Student: The target is an HMA domain-containing protein from the Asgard group: MTKKIQLEISGMSCNGCAASIGRALNQLEGIKEAEASYPKGSVTITFNEKTVSKEKIIETIEGLGYGVKRRNNLLRR

The starting antibody Fv is: VH: QVQLVQSGAEVKKPGSSVKVSCKASGGTIKVKVYSWVRQAPGQGLEWMGRILVVAGFPNYAQKFQGRVTITADESTSTAYMELSSLRSEDTAVYYCASHLVGGGRGGVILAIWGQGTMVTVSS VL: DIQMTQSPSSLSASVGDRVTITCRASQGISSYLAWYQQKPGKAPKLLIYDASTLYTGVPSRFSGSGSGTDFTFTISSLQPEDIATYYCQQGRSLPATFGGGTKVEIK

Tutor: All the structures and binding outcomes we discuss are computed, not measured.

Student: With each chain numbered sequentially, the first trial combines H:V33->N in CDR-H1 and H:G104->E in CDR-H3. H:V33 rests against target G63, and H:G104 makes a backbone hydrogen bond with target G11. What happens?

Tutor: The pair ranks lower than the starting design, and the complex cannot be modelled reliably. Either substitution could be responsible.

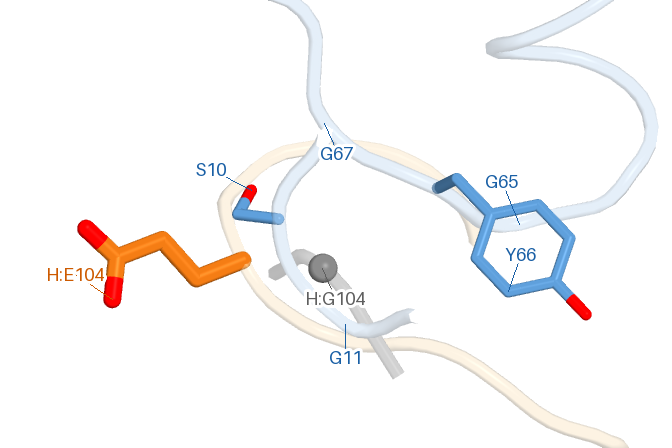
H:G104->E near target S10, G11 and G65, with the old side chain in gray, the new one in orange and target residues in blue. Here and below, any dashes link polar atoms that lie close in one sampled model; only those that persist from model to model count as bonds in the text.

Student: What about H:R105->K with L:Y32->E? The CDR-H3 arginine bonds backbone to backbone with target G65, and the CDR-L1 tyrosine hydrogen-bonds to target S13.

Tutor: Predicted affinity falls, with no dependable binding geometry. Lysine keeps the positive charge, while glutamate trades an aromatic ring for a negative charge, but their effects cannot be separated.

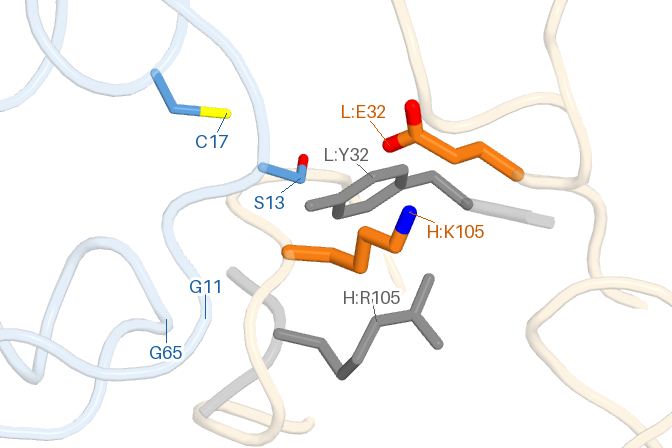
H:R105->K and L:Y32->E with target G11, S13, C17 and G65.

Student: H:R50 in CDR-H2 only grazes target G63 and L64. How does H:R50->M fare?

Tutor: It is expected to reduce affinity, and the binder's placement becomes uncertain. Such light contact doesn't explain that. Methionine lacks arginine's charge and hydrogen-bond donors, which may support the surrounding loops.

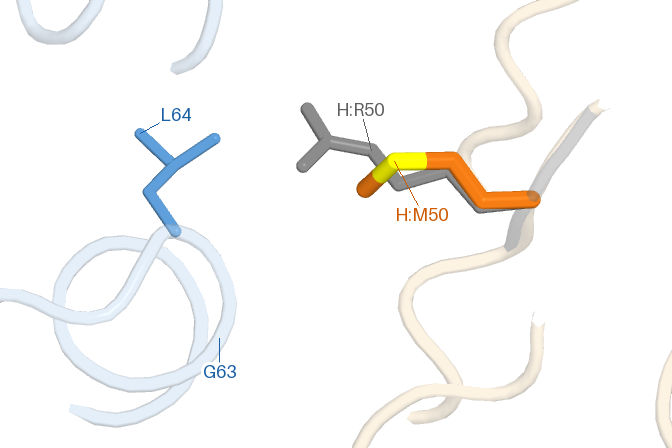
H:R50->M laid onto the earlier design's pose, beside target G63 and L64.

Student: Next come H:V33->I, at the contact with target G63, and L:Y32->T, at the hydrogen bond to target S13.

Tutor: Together they rank worse, again without a trustworthy pose. Isoleucine might crowd the target helix, or threonine might be too short to reach S13.

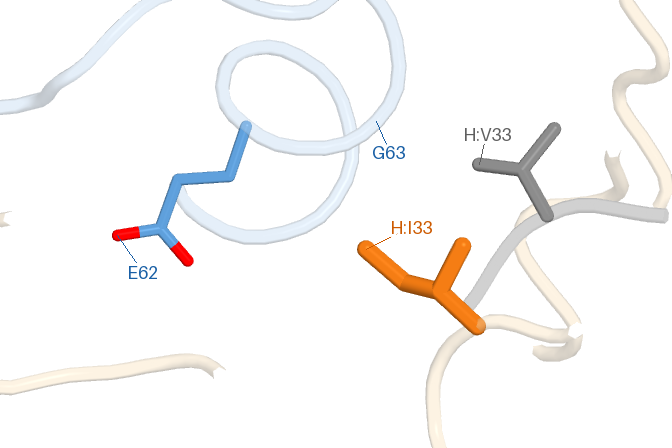
H:V33->I beside target E62 and G63.

Student: And H:G104->R alone, replacing the glycine whose backbone bonds to target G11?

Tutor: That is predicted to bind more weakly, with no clear docking arrangement. Both charges have now appeared here in lower-ranked designs, so perhaps the loop needs glycine's small size or unusual backbone angles.

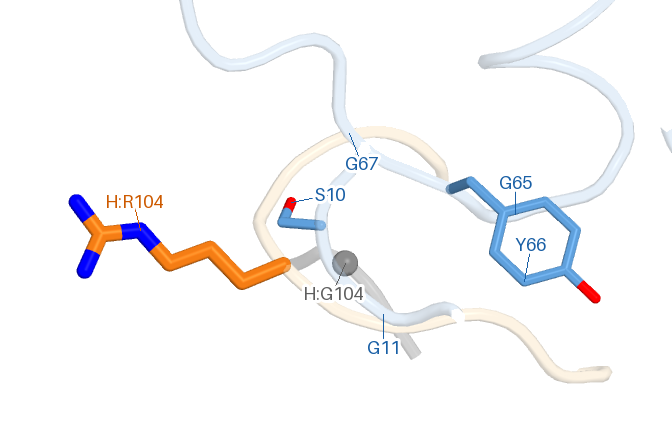
H:G104->R near target S10, G11, G65, Y66 and G67.

Student: Suppose we combine H:R50->T and H:G106->R. The arginine brushes target G63 and L64, and the glycine shares a backbone hydrogen bond with target G65.

Tutor: This ranks lower, and its contacts are too uncertain to read. Removing H:R50 was unfavorable by itself, so we learn little about H:106.

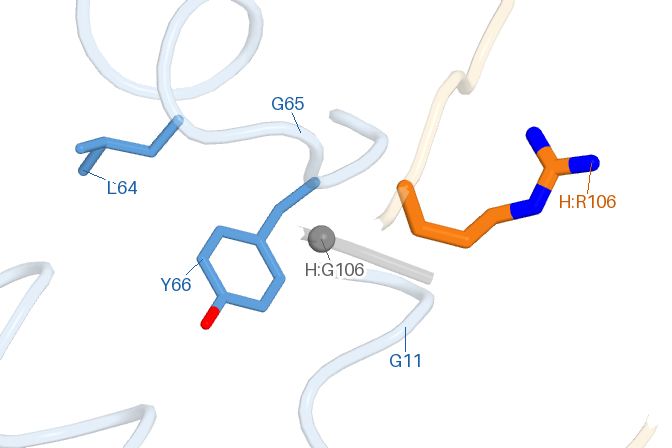
H:G106->R near target G11, L64, G65 and Y66.

Student: What does H:V33->T do to the spot where valine meets target G63?

Tutor: Predicted affinity rises sharply, making this the current lead. H:T33 hydrogen-bonds to the backbone of G63. Threonine has nearly valine's shape but swaps a methyl for a hydroxyl, which probably satisfies an exposed carbonyl at the helix end without needing more room. H:K32 also settles against target E62 and G63, though H:V54 loses its backbone bond to target K56.

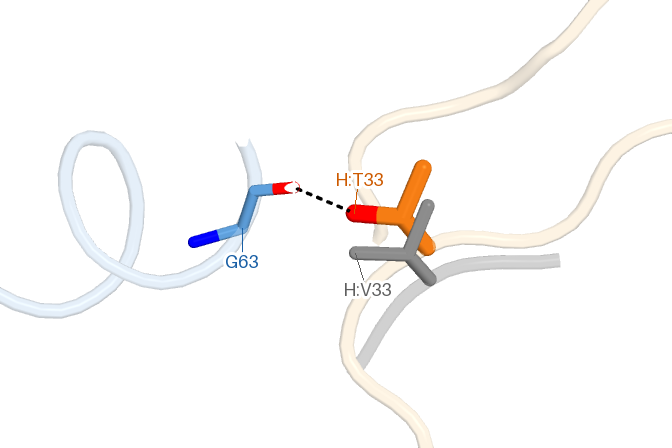
H:V33->T beside target G63.

Student: From that lead, we try H:T33->Q, replacing the threonine bonded to the backbone of target G63.

Tutor: It ranks far worse. Glutamine still bonds to G63, and contacts appear from H:V54 to target T60 and from L:Y32 to target C17. However, H:K32 loses its salt bridge and packing with target E62, and H:G107 loses its backbone bond to target L64. The longer side chain seems to make the same bond at its neighbors' expense.

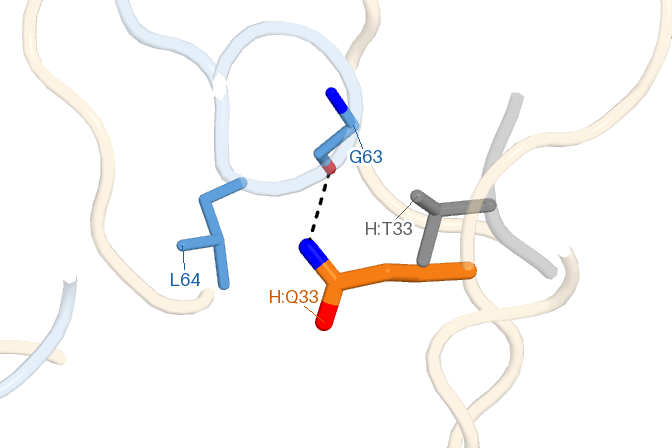
H:T33->Q beside target G63 and L64.

Student: How about H:F57->W with H:V101->K? The CDR-H2 phenylalanine lies against target A24 and Q27, and the CDR-H3 valine against target G63.

Tutor: The pair is predicted to bind much more weakly. Tryptophan keeps the ring's contacts and adds target L28, but lysine finds no stable partner. H:G104 also loses the backbone bond it makes to target G65 in the current lead. Losing valine's compact fit may unsettle CDR-H3, although tryptophan's bulk could contribute.

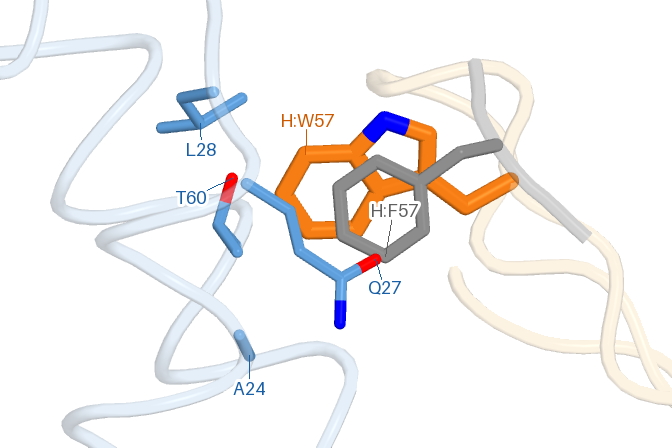
H:F57->W near target A24, Q27, L28 and T60.

Student: And H:F57->Y alone, at that same contact with target A24 and Q27?

Tutor: The ranking is essentially unchanged, so the current lead stays. Tyrosine preserves the packing and adds a hydrogen bond to the backbone of A24. That bond may only repay the cost of taking the hydroxyl out of water.

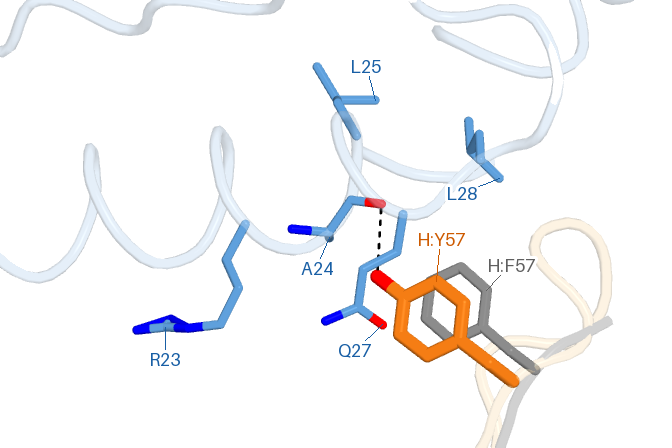
H:F57->Y near target R23, A24, Q27 and L28.

Student: Now H:V54->T and H:G103->Y. The CDR-H2 valine contacts target K56 and E59, while the CDR-H3 glycine skims target S10 and G65 through G67.

Tutor: These are expected to reduce affinity. Threonine retains the packing and hydrogen-bonds to E59, tyrosine leans on G67, and H:G102 gains backbone bonds to target Y66 and G67. Only the contact between H:K32 and target G63 disappears elsewhere, so the contacts don't account for the decline.

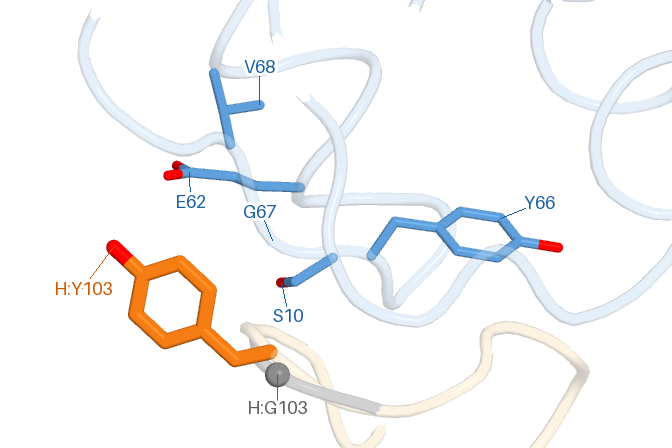
H:G103->Y near target S10, E62, Y66, G67 and V68.

Student: What follows from H:T33->S with H:R50->H? The threonine bonds to target G63, and the arginine lightly touches target L64.

Tutor: Predicted affinity drops steeply, and no reliable pose emerges. Serine keeps the hydroxyl but lacks the methyl that may help position it. Since H:R50 is replaced too, we cannot pin the loss on serine.

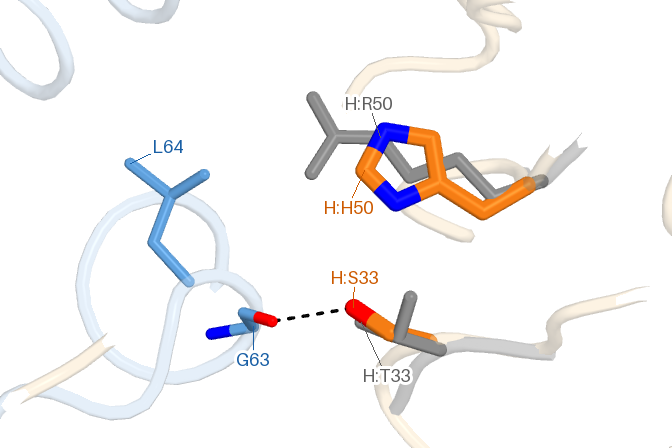
H:T33->S and H:R50->H beside target G63 and L64.

Student: Then there is H:G102->S with L:Y32->E. In the current lead, the glycine has only faint contact with target E62, G65 and Y66, as does the tyrosine with target S13 and C17.

Tutor: The combination ranks lower. Neither new residue holds a lasting contact, H:K32 leaves target G63, and H:G104 loses its backbone bond to target G65. Serine may alter the loop's shape, but L:Y32->E was also in an earlier lower-ranked pair.

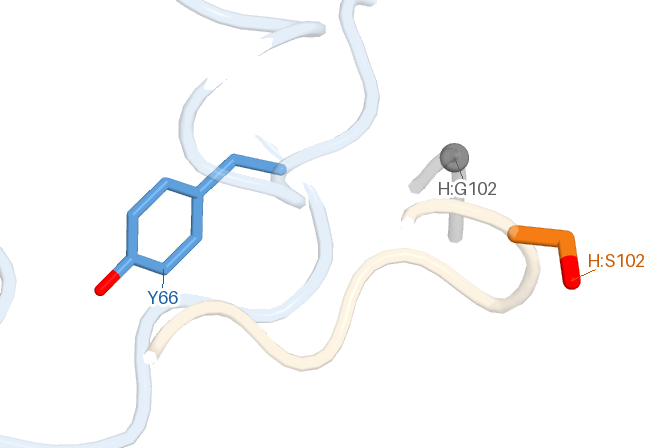
H:G102->S near target Y66.

Student: H:L100 in CDR-H3 just brushes target G65. What does H:L100->M give?

Tutor: It ranks about level and is not carried forward. Methionine is just as peripheral, and H:K32 loses its contact with target G63. Either hydrophobic side chain seems adequate here.

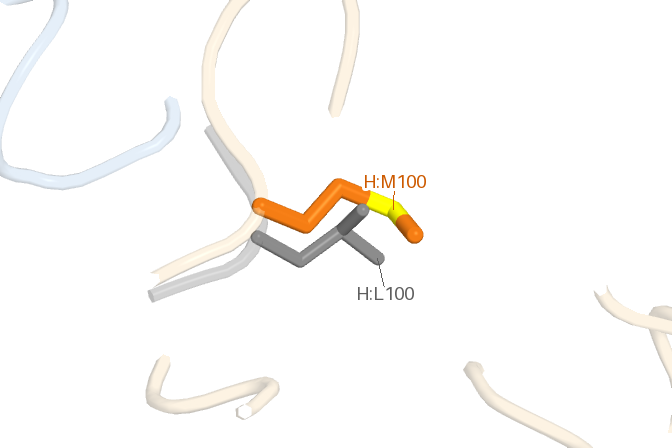
H:L100->M, with no target residue close enough to be drawn.

Student: Now take H:F57->Y together with H:G106->L. The phenylalanine sits against target A24 and Q27, and the glycine bonds through its backbone to target G65.

Tutor: This is predicted to bind more tightly and becomes the current lead. The pose shifts. H:Y57 hydrogen-bonds to target R23 and lies against R23, A24 and L64, while H:L106 exchanges the backbone bond for packing against target Y66. H:R50 now contacts L64 and bonds to its backbone. H:K32 moves to target E59, giving up G63 and the E62 salt bridge. Tyrosine alone was neutral, so the gain probably comes from leucine's hydrophobic contact or from the two substitutions cooperating.

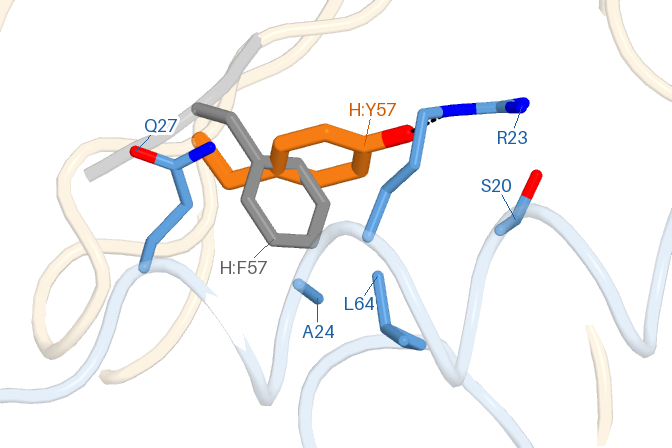
H:F57->Y with the old binder laid onto the new pose, near target S20, R23, A24, Q27 and L64.

Student: What about H:R50->V and H:L52->W in CDR-H2? The arginine holds target L64 by packing and a bond to its backbone, and the leucine nestles against target T60, G63 and L64.

Tutor: They rank far lower, leaving no credible model of the complex. Valine cannot supply arginine's hydrogen bond, and tryptophan may be too large for leucine's place. Either could do the damage.

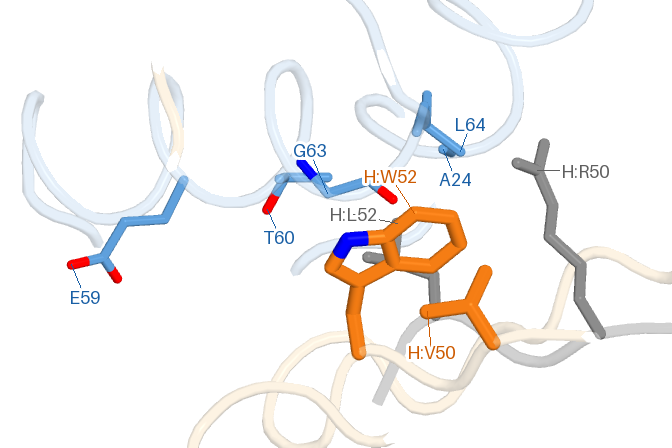
H:L52->W and H:R50->V near target A24, E59, T60, G63 and L64.

Student: How do H:K32->V and H:L106->I fare? The lysine rests against target E59, and the leucine against target Y66.

Tutor: They are expected to enhance affinity, and both enter the current lead. Valine keeps the E59 contact, while isoleucine touches target S10 and G11 as well as Y66. Isoleucine's branching may fit this surface better, and lysine may be dispensable once its salt bridge is gone. Neither substitution is tested alone.

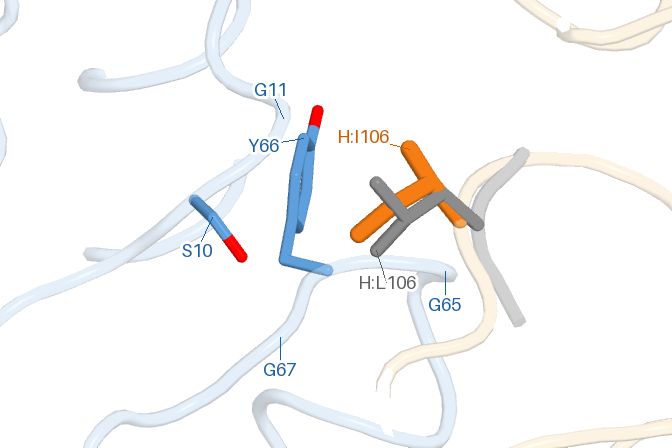
H:L106->I near target S10, G11, G65, Y66 and G67.

Student: And H:I106->R, replacing the isoleucine that lies against target S10, G11 and Y66?

Tutor: Predicted affinity falls. Arginine keeps only the S10 contact, suggesting that this patch suits a compact hydrophobic group better than a long, charged one.

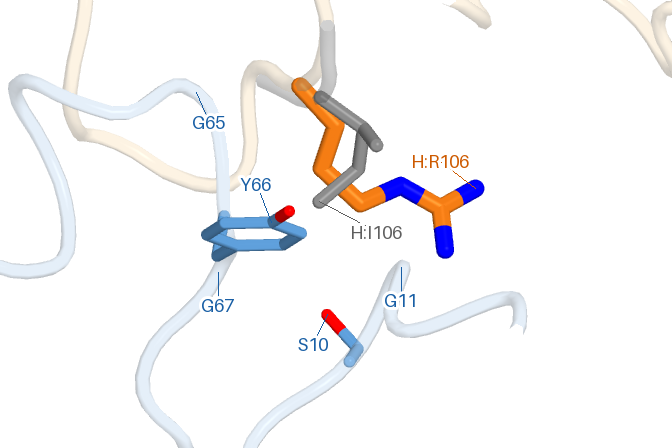
H:I106->R near target S10, G11, G65, Y66 and G67.

Student: Which design is best overall?

Tutor: The one carrying H:K32->V, H:V33->T, H:F57->Y and H:G106->I. It ranks far better than the start, and its interface is predicted with confidence. Its sequence is: VH: QVQLVQSGAEVKKPGSSVKVSCKASGGTIKVVTYSWVRQAPGQGLEWMGRILVVAGYPNYAQKFQGRVTITADESTSTAYMELSSLRSEDTAVYYCASHLVGGGRIGVILAIWGQGTMVTVSS VL: DIQMTQSPSSLSASVGDRVTITCRASQGISSYLAWYQQKPGKAPKLLIYDASTLYTGVPSRFSGSGSGTDFTFTISSLQPEDIATYYCQQGRSLPATFGGGTKVEIK

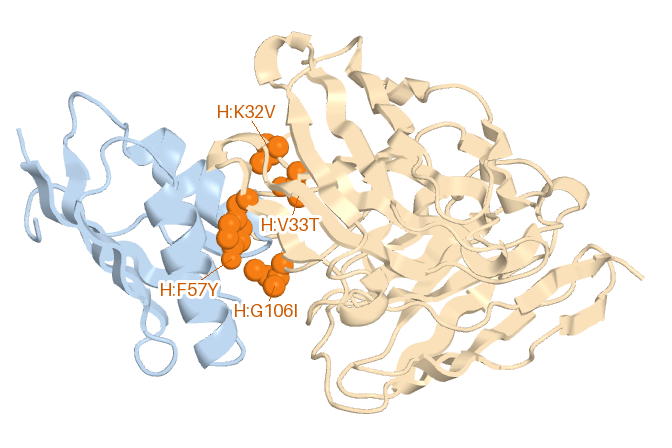
The whole final complex, with the target in pale blue, the binder in pale orange and side chains that differ from the start as orange spheres.

Student: So what does this target want from a binder?

Tutor: The predictions favor a heavy chain that grips the helix end around target G63 and L64 and the loop after it. H:T33 offers a short, branched hydrogen-bond donor to the G63 backbone, the clearest single gain. H:R50 bonds to the L64 backbone, and H:G107 to that of target G65.

Around these bonds, they favor modest hydrophobic side chains: H:L52 against target T60, G63 and L64, H:V54 against target L28, K56 and T60, H:V101 against target E62 and G63, and H:I106 against target S10, G11 and Y66. The aromatic H:Y57 covers target R23, A24 and L64 and hydrogen-bonds to R23. Target E59 meets H:V32 and forms a salt bridge with H:K30.

The predictions argue against replacing H:R50, lengthening H:T33 to glutamine, or putting arginine at H:104 or H:106. Tryptophan at H:52 or H:57, lysine at H:101, and changes to H:G102, H:G103 or L:Y32 also look unfavorable, though only paired substitutions support that. An added hydrogen bond seems most useful when the side chain making it fits the space already there.